Side-chain substitutions in a minibinder against PEPE_0673

The target was the UPF0342 protein PEPE_0673 from Lactobacillaceae: MAVNIYDTANQMEQEIRQTSEYKSLQEAFAEVRKDEHASALYSKFQDVQSNLQQKQMNGEELTEEEIKNVHEIADQIEKVDLIKDLMDKERNMNQLFSDVSQIIVKPIQELYKN

The starting design was a 70-residue minibinder: SKLIIIALMLLSPEQRMGFYSYLDEIREEAEEEEEEISEETEAEIIERAMELAGVPEEYIEAFLKIKRSQ

Here is the predicted structure of the unmutated complex.
Amino acid sequence: MAVNIYDTANQMEQEIRQTSEYKSLQEAFAEVRKDEHASALYSKFQDVQSNLQQKQMNGEELTEEEIKNVHEIADQIEKVDLIKDLMDKERNMNQLFSDVSQIIVKPIQELYKN
Amino acid sequence: SKLIIIALMLLSPEQRMGFYSYLDEIREEAEEEEEEISEETEAEIIERAMELAGVPEEYIEAFLKIKRSQ
Repeated sequence: MAVNIYDTANQMEQEIRQTSEYKSLQEAFAEVRKDEHASALYSKFQDVQSNLQQKQMNGEELTEEEIKNVHEIADQIEKVDLIKDLMDKERNMNQLFSDVSQIIVKPIQELYKN
Repeated sequence: SKLIIIALMLLSPEQRMGFYSYLDEIREEAEEEEEEISEETEAEIIERAMELAGVPEEYIEAFLKIKRSQ
């Protein structure tokens, strides 16, 4: 067969790296890493996301302490423009992933439309 | 807003992919009806987007609990 879908996927990975969405996200991460306060706070935010994602997967309830911690971290992030800018770039990158995903699923969706 | 930041900590990566799209659709509809969106309406929009993105009910309840504590 002449089609190799894995070569196409590897080509897409390389081309994603060239998008303005990816480059802007890369730059936003670089700006956060230059600022010690922003970097430490963003790391705490990511640790919370990871922990709560794991608990969600396991069907575990959130503790009162975890809920309080979420609130406190959100209060801190709201005051840091570098992190809010990073989150805007993450949103744009997520939109790109959503757009590409819609294209990829079309052949499957067409089978169910009949 | 602070409510979006709270929501983002409660979303998995997979849920985030749909969350923003649902959020934008629901917010656009609300803005057609009002000049400005109140904090109460914004919280409802975020809650709805989390539901559509597949967030478990107990995590939506955690979001509401944090909202009510303020």

All structures and binding outcomes described here were computed, and none was measured by experiment.

1. Applied to the starting design, the first parent, Leu8→Ile + Met9→Lys was predicted to strongly disfavor binding. In binder helix 1, Leu8 had touched target Phe45, while Met9 lay among target Phe45, Val48, Val70, Ile73 and Ala74. The variant could not be placed reliably on the target. Burying a charge in that nonpolar pocket was a plausible cause, although Ile8 may have contributed.

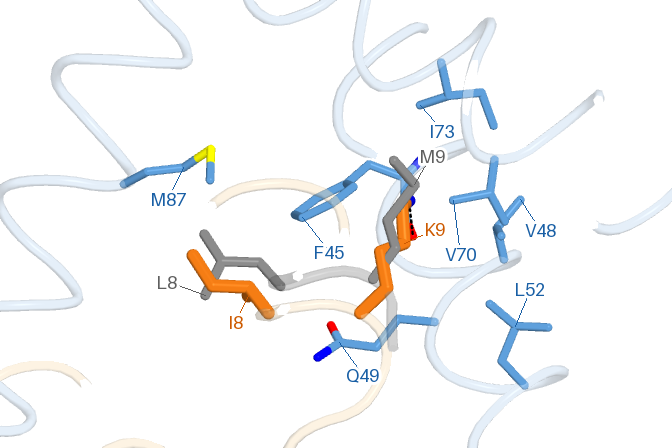
Met9→Lys + Leu8→Ile near target Phe45, Val48 and Val70, with old side chains gray, new ones orange and target residues blue. Here and below, any dashes link polar atoms that lie close in one sampled model; the description keeps to bonds found in a majority of the models.

2. In the Met9→Ser + Ile66→Leu variant, predicted recognition of the target was poorer. Serine reached only target Val70, whereas Leu66 in helix 4 kept the contacts with target Ile67, Val70 and His71. The largely vacated pocket was the likelier cause.

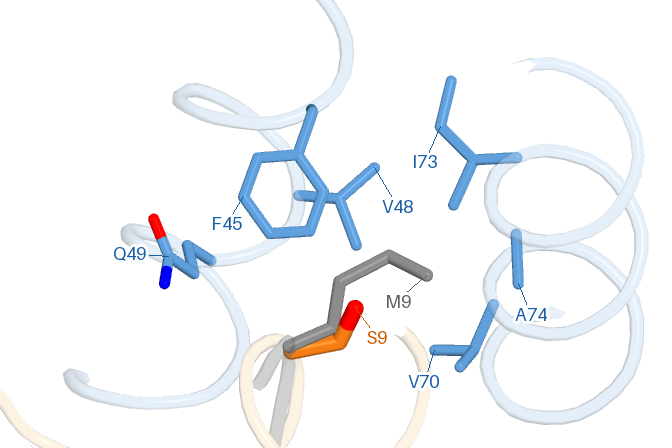
Met9→Ser with target Phe45, Val48, Val70 and Ile73.

3. Computed for Ile5→Val + Met9→Trp: much weaker binding to the target. Ile5 in helix 1 had rested against target Ala74, Ile77, Glu78 and Met87. No dependable complex emerged, so neither a gap left by valine nor crowding by tryptophan could be confirmed.

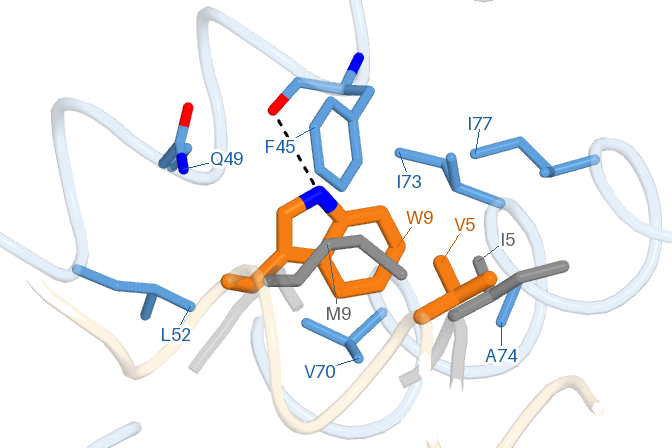
Met9→Trp + Ile5→Val with target Phe45, Val70, Ala74 and Ile77.

4. Applied to the parent, Lys2→Arg + Ser12→Val was predicted to disfavor binding. Arginine in helix 1 retained lysine's hydrogen bond to target His71 and salt bridge to target Asp75. Val12, in a loop, met target Gln53 and Gln56, where serine had only grazed Gln53. The cost may have arisen elsewhere, as binder Leu8 left target Phe45 and binder Tyr59 lost a hydrogen bond.

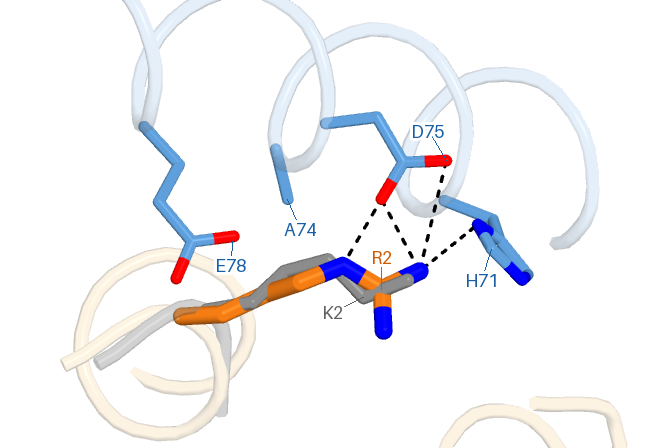
Lys2→Arg with target His71, Ala74, Asp75 and Glu78.

5. In the Ile6→Val + Ala62→Leu variant, modelled recognition was poorer. Valine in helix 1 kept target Val70 but gave up Ala74. The new leucine in helix 4 kept target Ile67 and reached target Leu62, which lost its contact with binder Tyr59. The added bulk may simply have displaced existing packing.

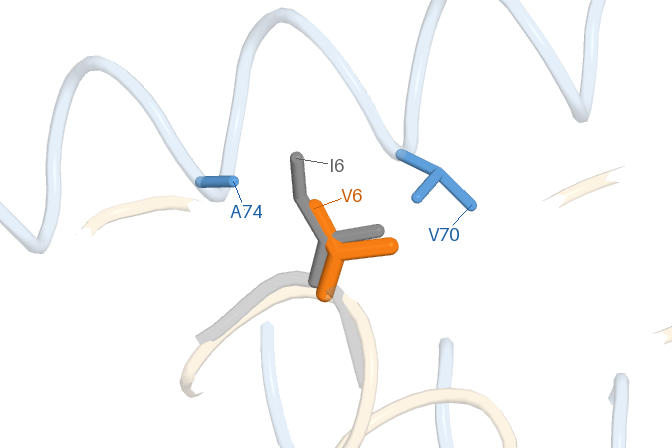
Ile6→Val with target Val70 and Ala74.

6. Computed for Tyr20→Gln + Pro56→Tyr: weaker binding to the target. Gln20 in helix 2 stayed against target Arg91 and added hydrogen bonds to its backbone and to target Asn94, while loop residue 56 remained on target Gln56. Binder Gln15 and Tyr59 lost hydrogen bonds, however, perhaps outweighing those gains.

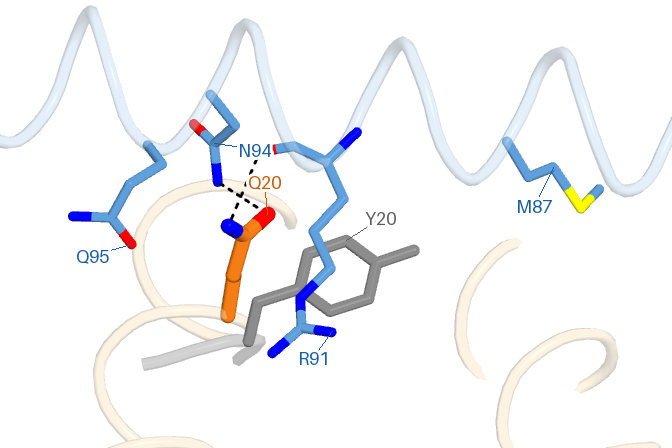
Tyr20→Gln with target Arg91 and Asn94.

7. Applied to the parent, Leu11→Met + Tyr59→Phe was predicted to favor binding. Tyr59 in helix 4 had touched target Gln56 and Leu62 and hydrogen-bonded to the target backbone at Leu52 and Gln56. Phenylalanine traded those bonds for added packing against target Leu52 and Lys55, suggesting that a plain ring suited this surface. Loop residue 11 made no lasting contact in either form, though an indirect effect remained possible. This variant became the parent.

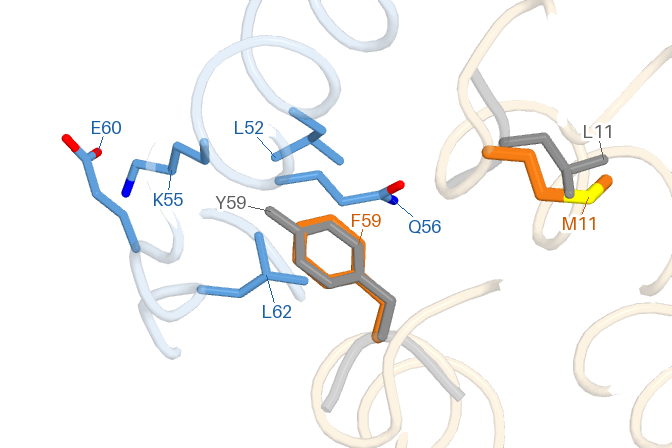
Tyr59→Phe + Leu11→Met with target Leu52, Lys55, Gln56 and Leu62.

8. In the Ile5→Phe + Phe59→Met variant, predicted recognition was poorer. Phe5 kept isoleucine's partners and added target Lys84, but Met59 lost target Lys55 and Leu62. Hydrogen bonds from binder Leu10 and Gln15 to target Gln56 also disappeared. A flexible chain probably covered this patch less well than a ring.

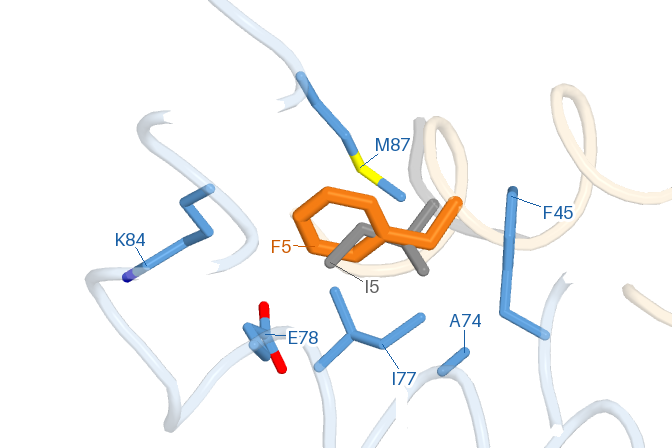
Ile5→Phe with target Ala74, Ile77, Lys84 and Met87.

9. Computed for Leu8→Phe + Tyr20→Phe: weaker binding to the target. Phe8 preserved the backbone hydrogen bond with target Gln49 and gained target Phe45, Met87 and Glu90, while Phe20 stayed on target Arg91. These contacts did not explain the decline.

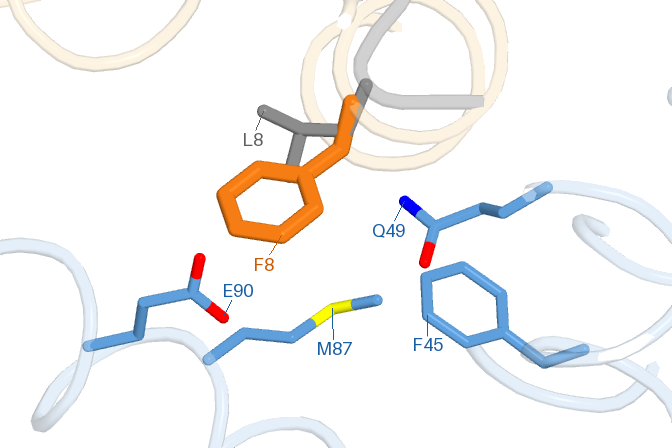
Leu8→Phe with target Phe45, Gln49, Met87 and Glu90.

10. Applied to the parent, Lys2→Met + Ile6→Val was predicted to favor binding. Methionine gave up the salt bridge to target Asp75 but lay along target His71, Ala74, Asp75 and Glu78. Residue 6 shifted from target Ala74 to Val70, and binder Ile5 gained target Phe45. Helix 1 may have seated better, though neither substitution could be credited alone. Both were carried into the new parent.

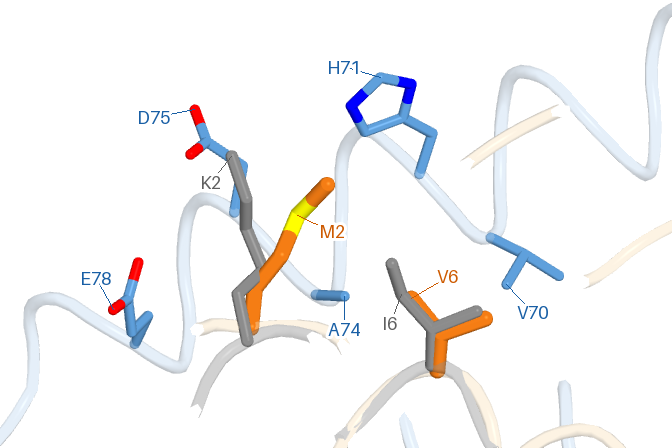
Lys2→Met + Ile6→Val with target Val70, His71, Ala74, Asp75 and Glu78.

11. In the Leu10→Ile + Glu58→Phe variant, modelled recognition was far poorer. Ile10 in helix 1 kept the backbone hydrogen bond with target Gln56 and added target Leu52. Glu58 in helix 4, despite lying against the like-charged target Glu61, had hydrogen-bonded to the backbone of target Leu62, whereas phenylalanine found no stable partner. Losing this polar anchor may have mattered, as may the reduced packing of binder Met2 and Ile5.

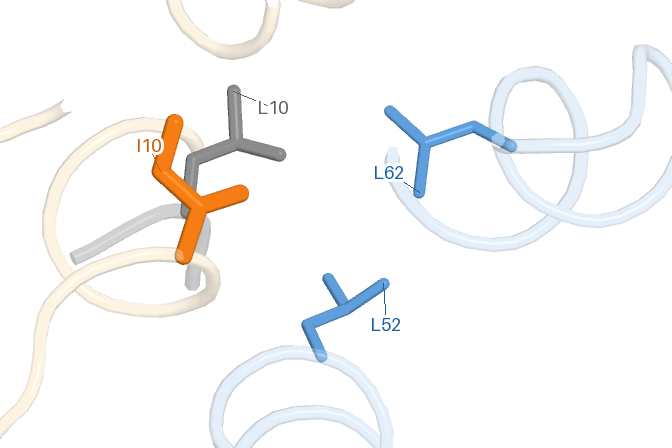
Leu10→Ile with target Leu52 and Leu62.

12. Computed for Met17→Tyr + Phe59→Leu: weaker binding to the target. Residue 17 in helix 2 moved from target Phe97 to Asn94. Leu59 held target Gln56 and Leu62 but lost Leu52 and Lys55, again suggesting that a ring was needed to span the patch.

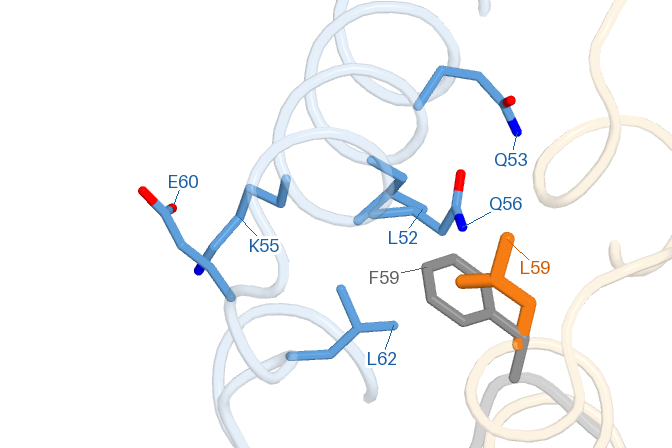
Phe59→Leu with target Leu52, Lys55, Gln56 and Leu62.

13. Applied to the parent, Met2→Gln + Arg27→Lys was predicted to disfavor binding. Glutamine replaced much of methionine's packing with hydrogen bonds to target His71, Asp75 and Glu78. Arg27 in helix 2 had sat near the like-charged target Arg91, and lysine made no persistent contact. Binder Ile5 and Val6 lost target Phe45 and Val70, respectively, a possible cost.

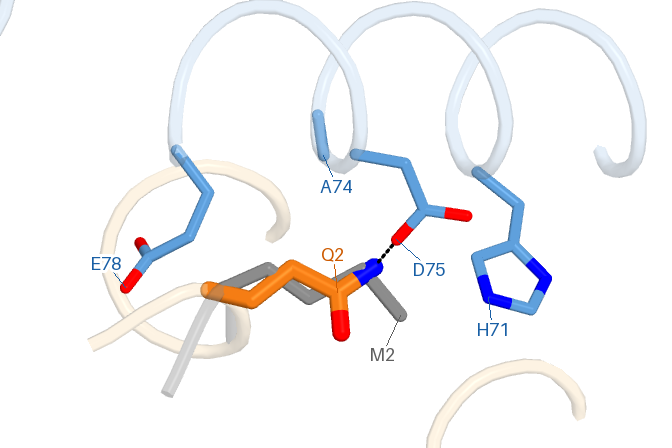
Met2→Gln with target His71, Ala74, Asp75 and Glu78.

14. In the Met2→Asn + Ser69→Gln variant, predicted recognition was essentially intact. Asn2 touched target Ala74 and hydrogen-bonded to Asp75, while binder Ile5 and Val6 lost the same contacts as in variant 13. Gln69 in helix 4 kept serine's hydrogen bond to target His71 and also leaned against it, perhaps compensating. The parent was retained.

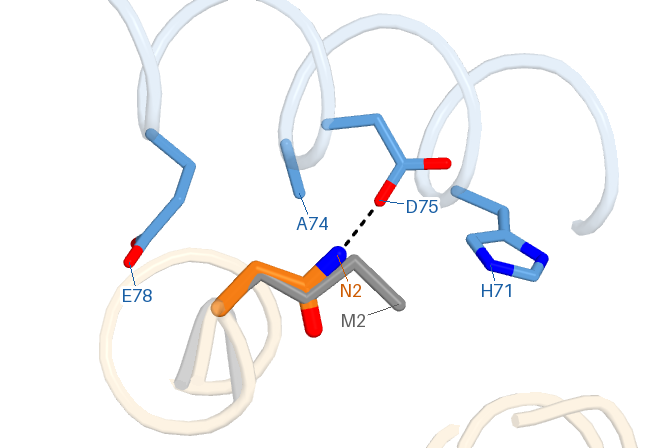
Met2→Asn with target His71, Ala74 and Asp75.

15. Computed for Met9→Glu + Phe59→Leu: weaker binding to the target. Glutamate touched the same nonpolar residues as methionine, but presumably paid to shed the water around its charge. Leu59 retained only target Gln56, so either substitution could have been responsible.

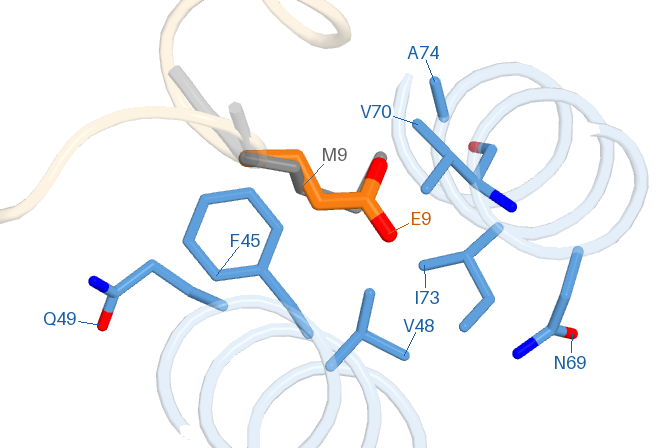
Met9→Glu with target Phe45, Val48, Val70 and Ile73.

16. Applied to the parent, Arg16→Glu + Ile66→Ser was predicted to strongly disfavor binding. Glu16 in helix 2 hydrogen-bonded to target Gln49, which arginine had only brushed. Ser66 lost target Val70 and scarcely reached Ile67 and His71, and binder Met2 and Ile5 also shed contacts. Removing isoleucine's nonpolar bulk seemed the likelier cause.

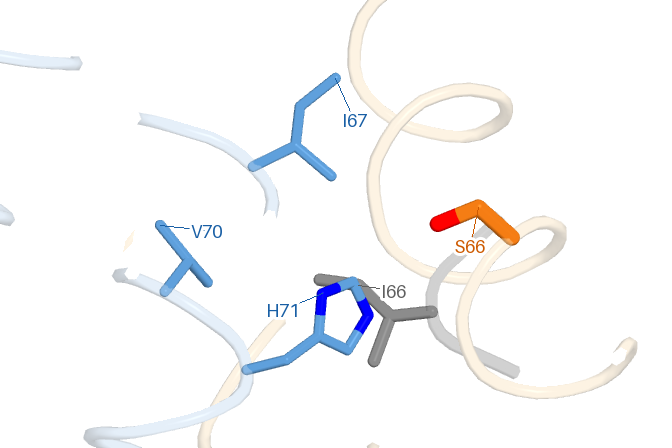
Ile66→Ser with target Ile67, Val70 and His71.

17. In the Val6→Pro + Lys65→Leu variant, modelled recognition was poorer. Proline touched target Ala74 instead of Val70 and, lacking a backbone amide hydrogen, may have disturbed helix 1, where Met2 and Ile5 lost contacts. Leu65 in helix 4 also forfeited lysine's salt bridge to target Glu64.

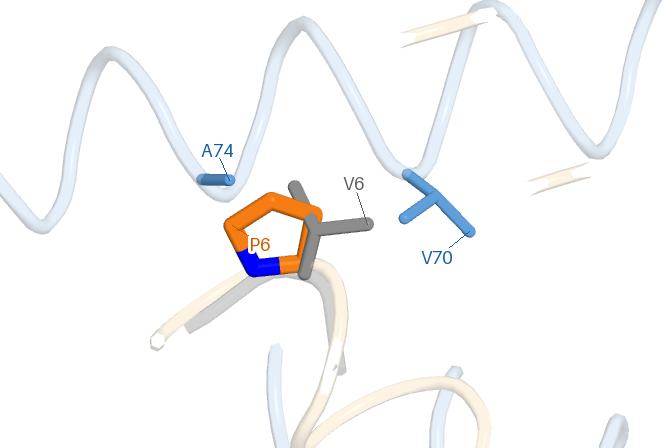
Val6→Pro with target Val70 and Ala74.

18. Computed for Ser1→Tyr + Tyr20→Phe: much weaker binding to the target. The terminal serine had hardly met target Glu78, whereas tyrosine lay on target Lys84 and hydrogen-bonded to Asp88. Phe20 remained against target Arg91. The contacts offered no explanation, although Tyr20→Phe had also accompanied the decline in variant 9.

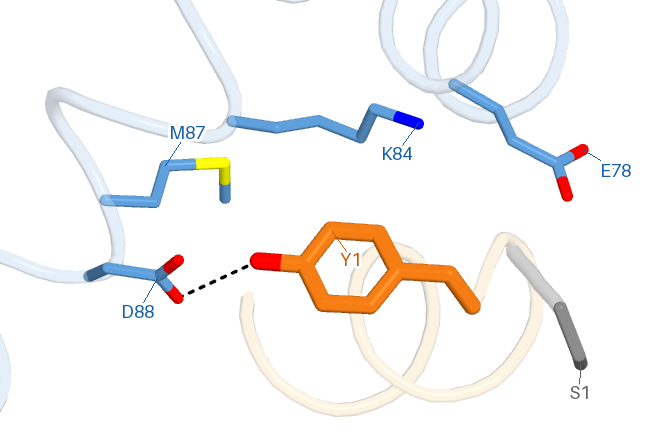
Ser1→Tyr with target Glu78, Lys84 and Asp88.

19. Applied to the parent, Met9→Trp + Tyr20→Asp was predicted to strongly disfavor binding. Tryptophan added target Gln49, Leu52 and Ala74 to methionine's partners, and Asp20 formed a salt bridge with target Arg91. Yet binder Met2 and Ile5 lost packing, and binder Leu8 lost its backbone hydrogen bond with target Gln49. The large indole may have pushed helix 1 out of position, consistent with variant 3.

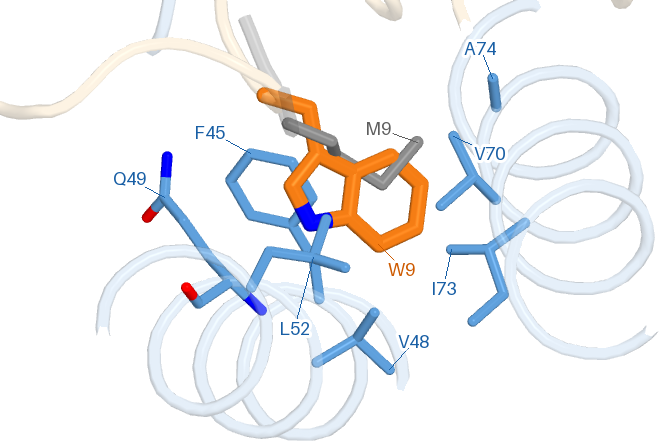
Met9→Trp with target Phe45, Val48, Leu52, Val70 and Ile73.

The best design overall was variant 10, which carried Lys2→Met + Ile6→Val + Leu11→Met + Tyr59→Phe and was predicted to bind better than the start, with a confidently modelled interface: SMLIIVALMLMSPEQRMGFYSYLDEIREEAEEEEEEISEETEAEIIERAMELAGVPEEFIEAFLKIKRSQ

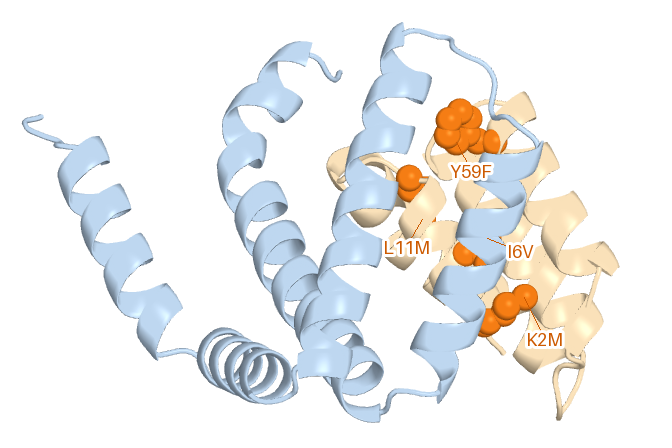
The final complex, with the target pale blue, the binder pale orange and side chains that differ from the start as orange spheres.

Because substitutions came in pairs, the preference at any single position remained an inference. The predictions favored a nonpolar face on binder helices 1 and 4. It placed a flexible, uncharged Met9 in the pocket of target Phe45, Val48, Val70 and Ile73, with Ile5 and Val6 alongside, the plain aromatic ring of Phe59 across target Leu52, Lys55, Gln56 and Leu62, and the aliphatic Ile66 on target Ile67, Val70 and His71. Binder position 2 did well with methionine, although asparagine was tolerated together with Gln69. Around this face, the favored design kept binder Tyr20 and Asp24 at target Arg91, binder Glu58 at the backbone of target Leu62, and binder Lys65 at target Glu64.

The predictions went against variants with a charged, very small or very bulky residue at binder position 9, a nonaromatic residue at 59, serine at 66, proline at 6 or a replacement for Tyr20. Extra contacts alone did not ensure better predicted binding, and the favored designs came from modest substitutions that preserved the nonpolar fit.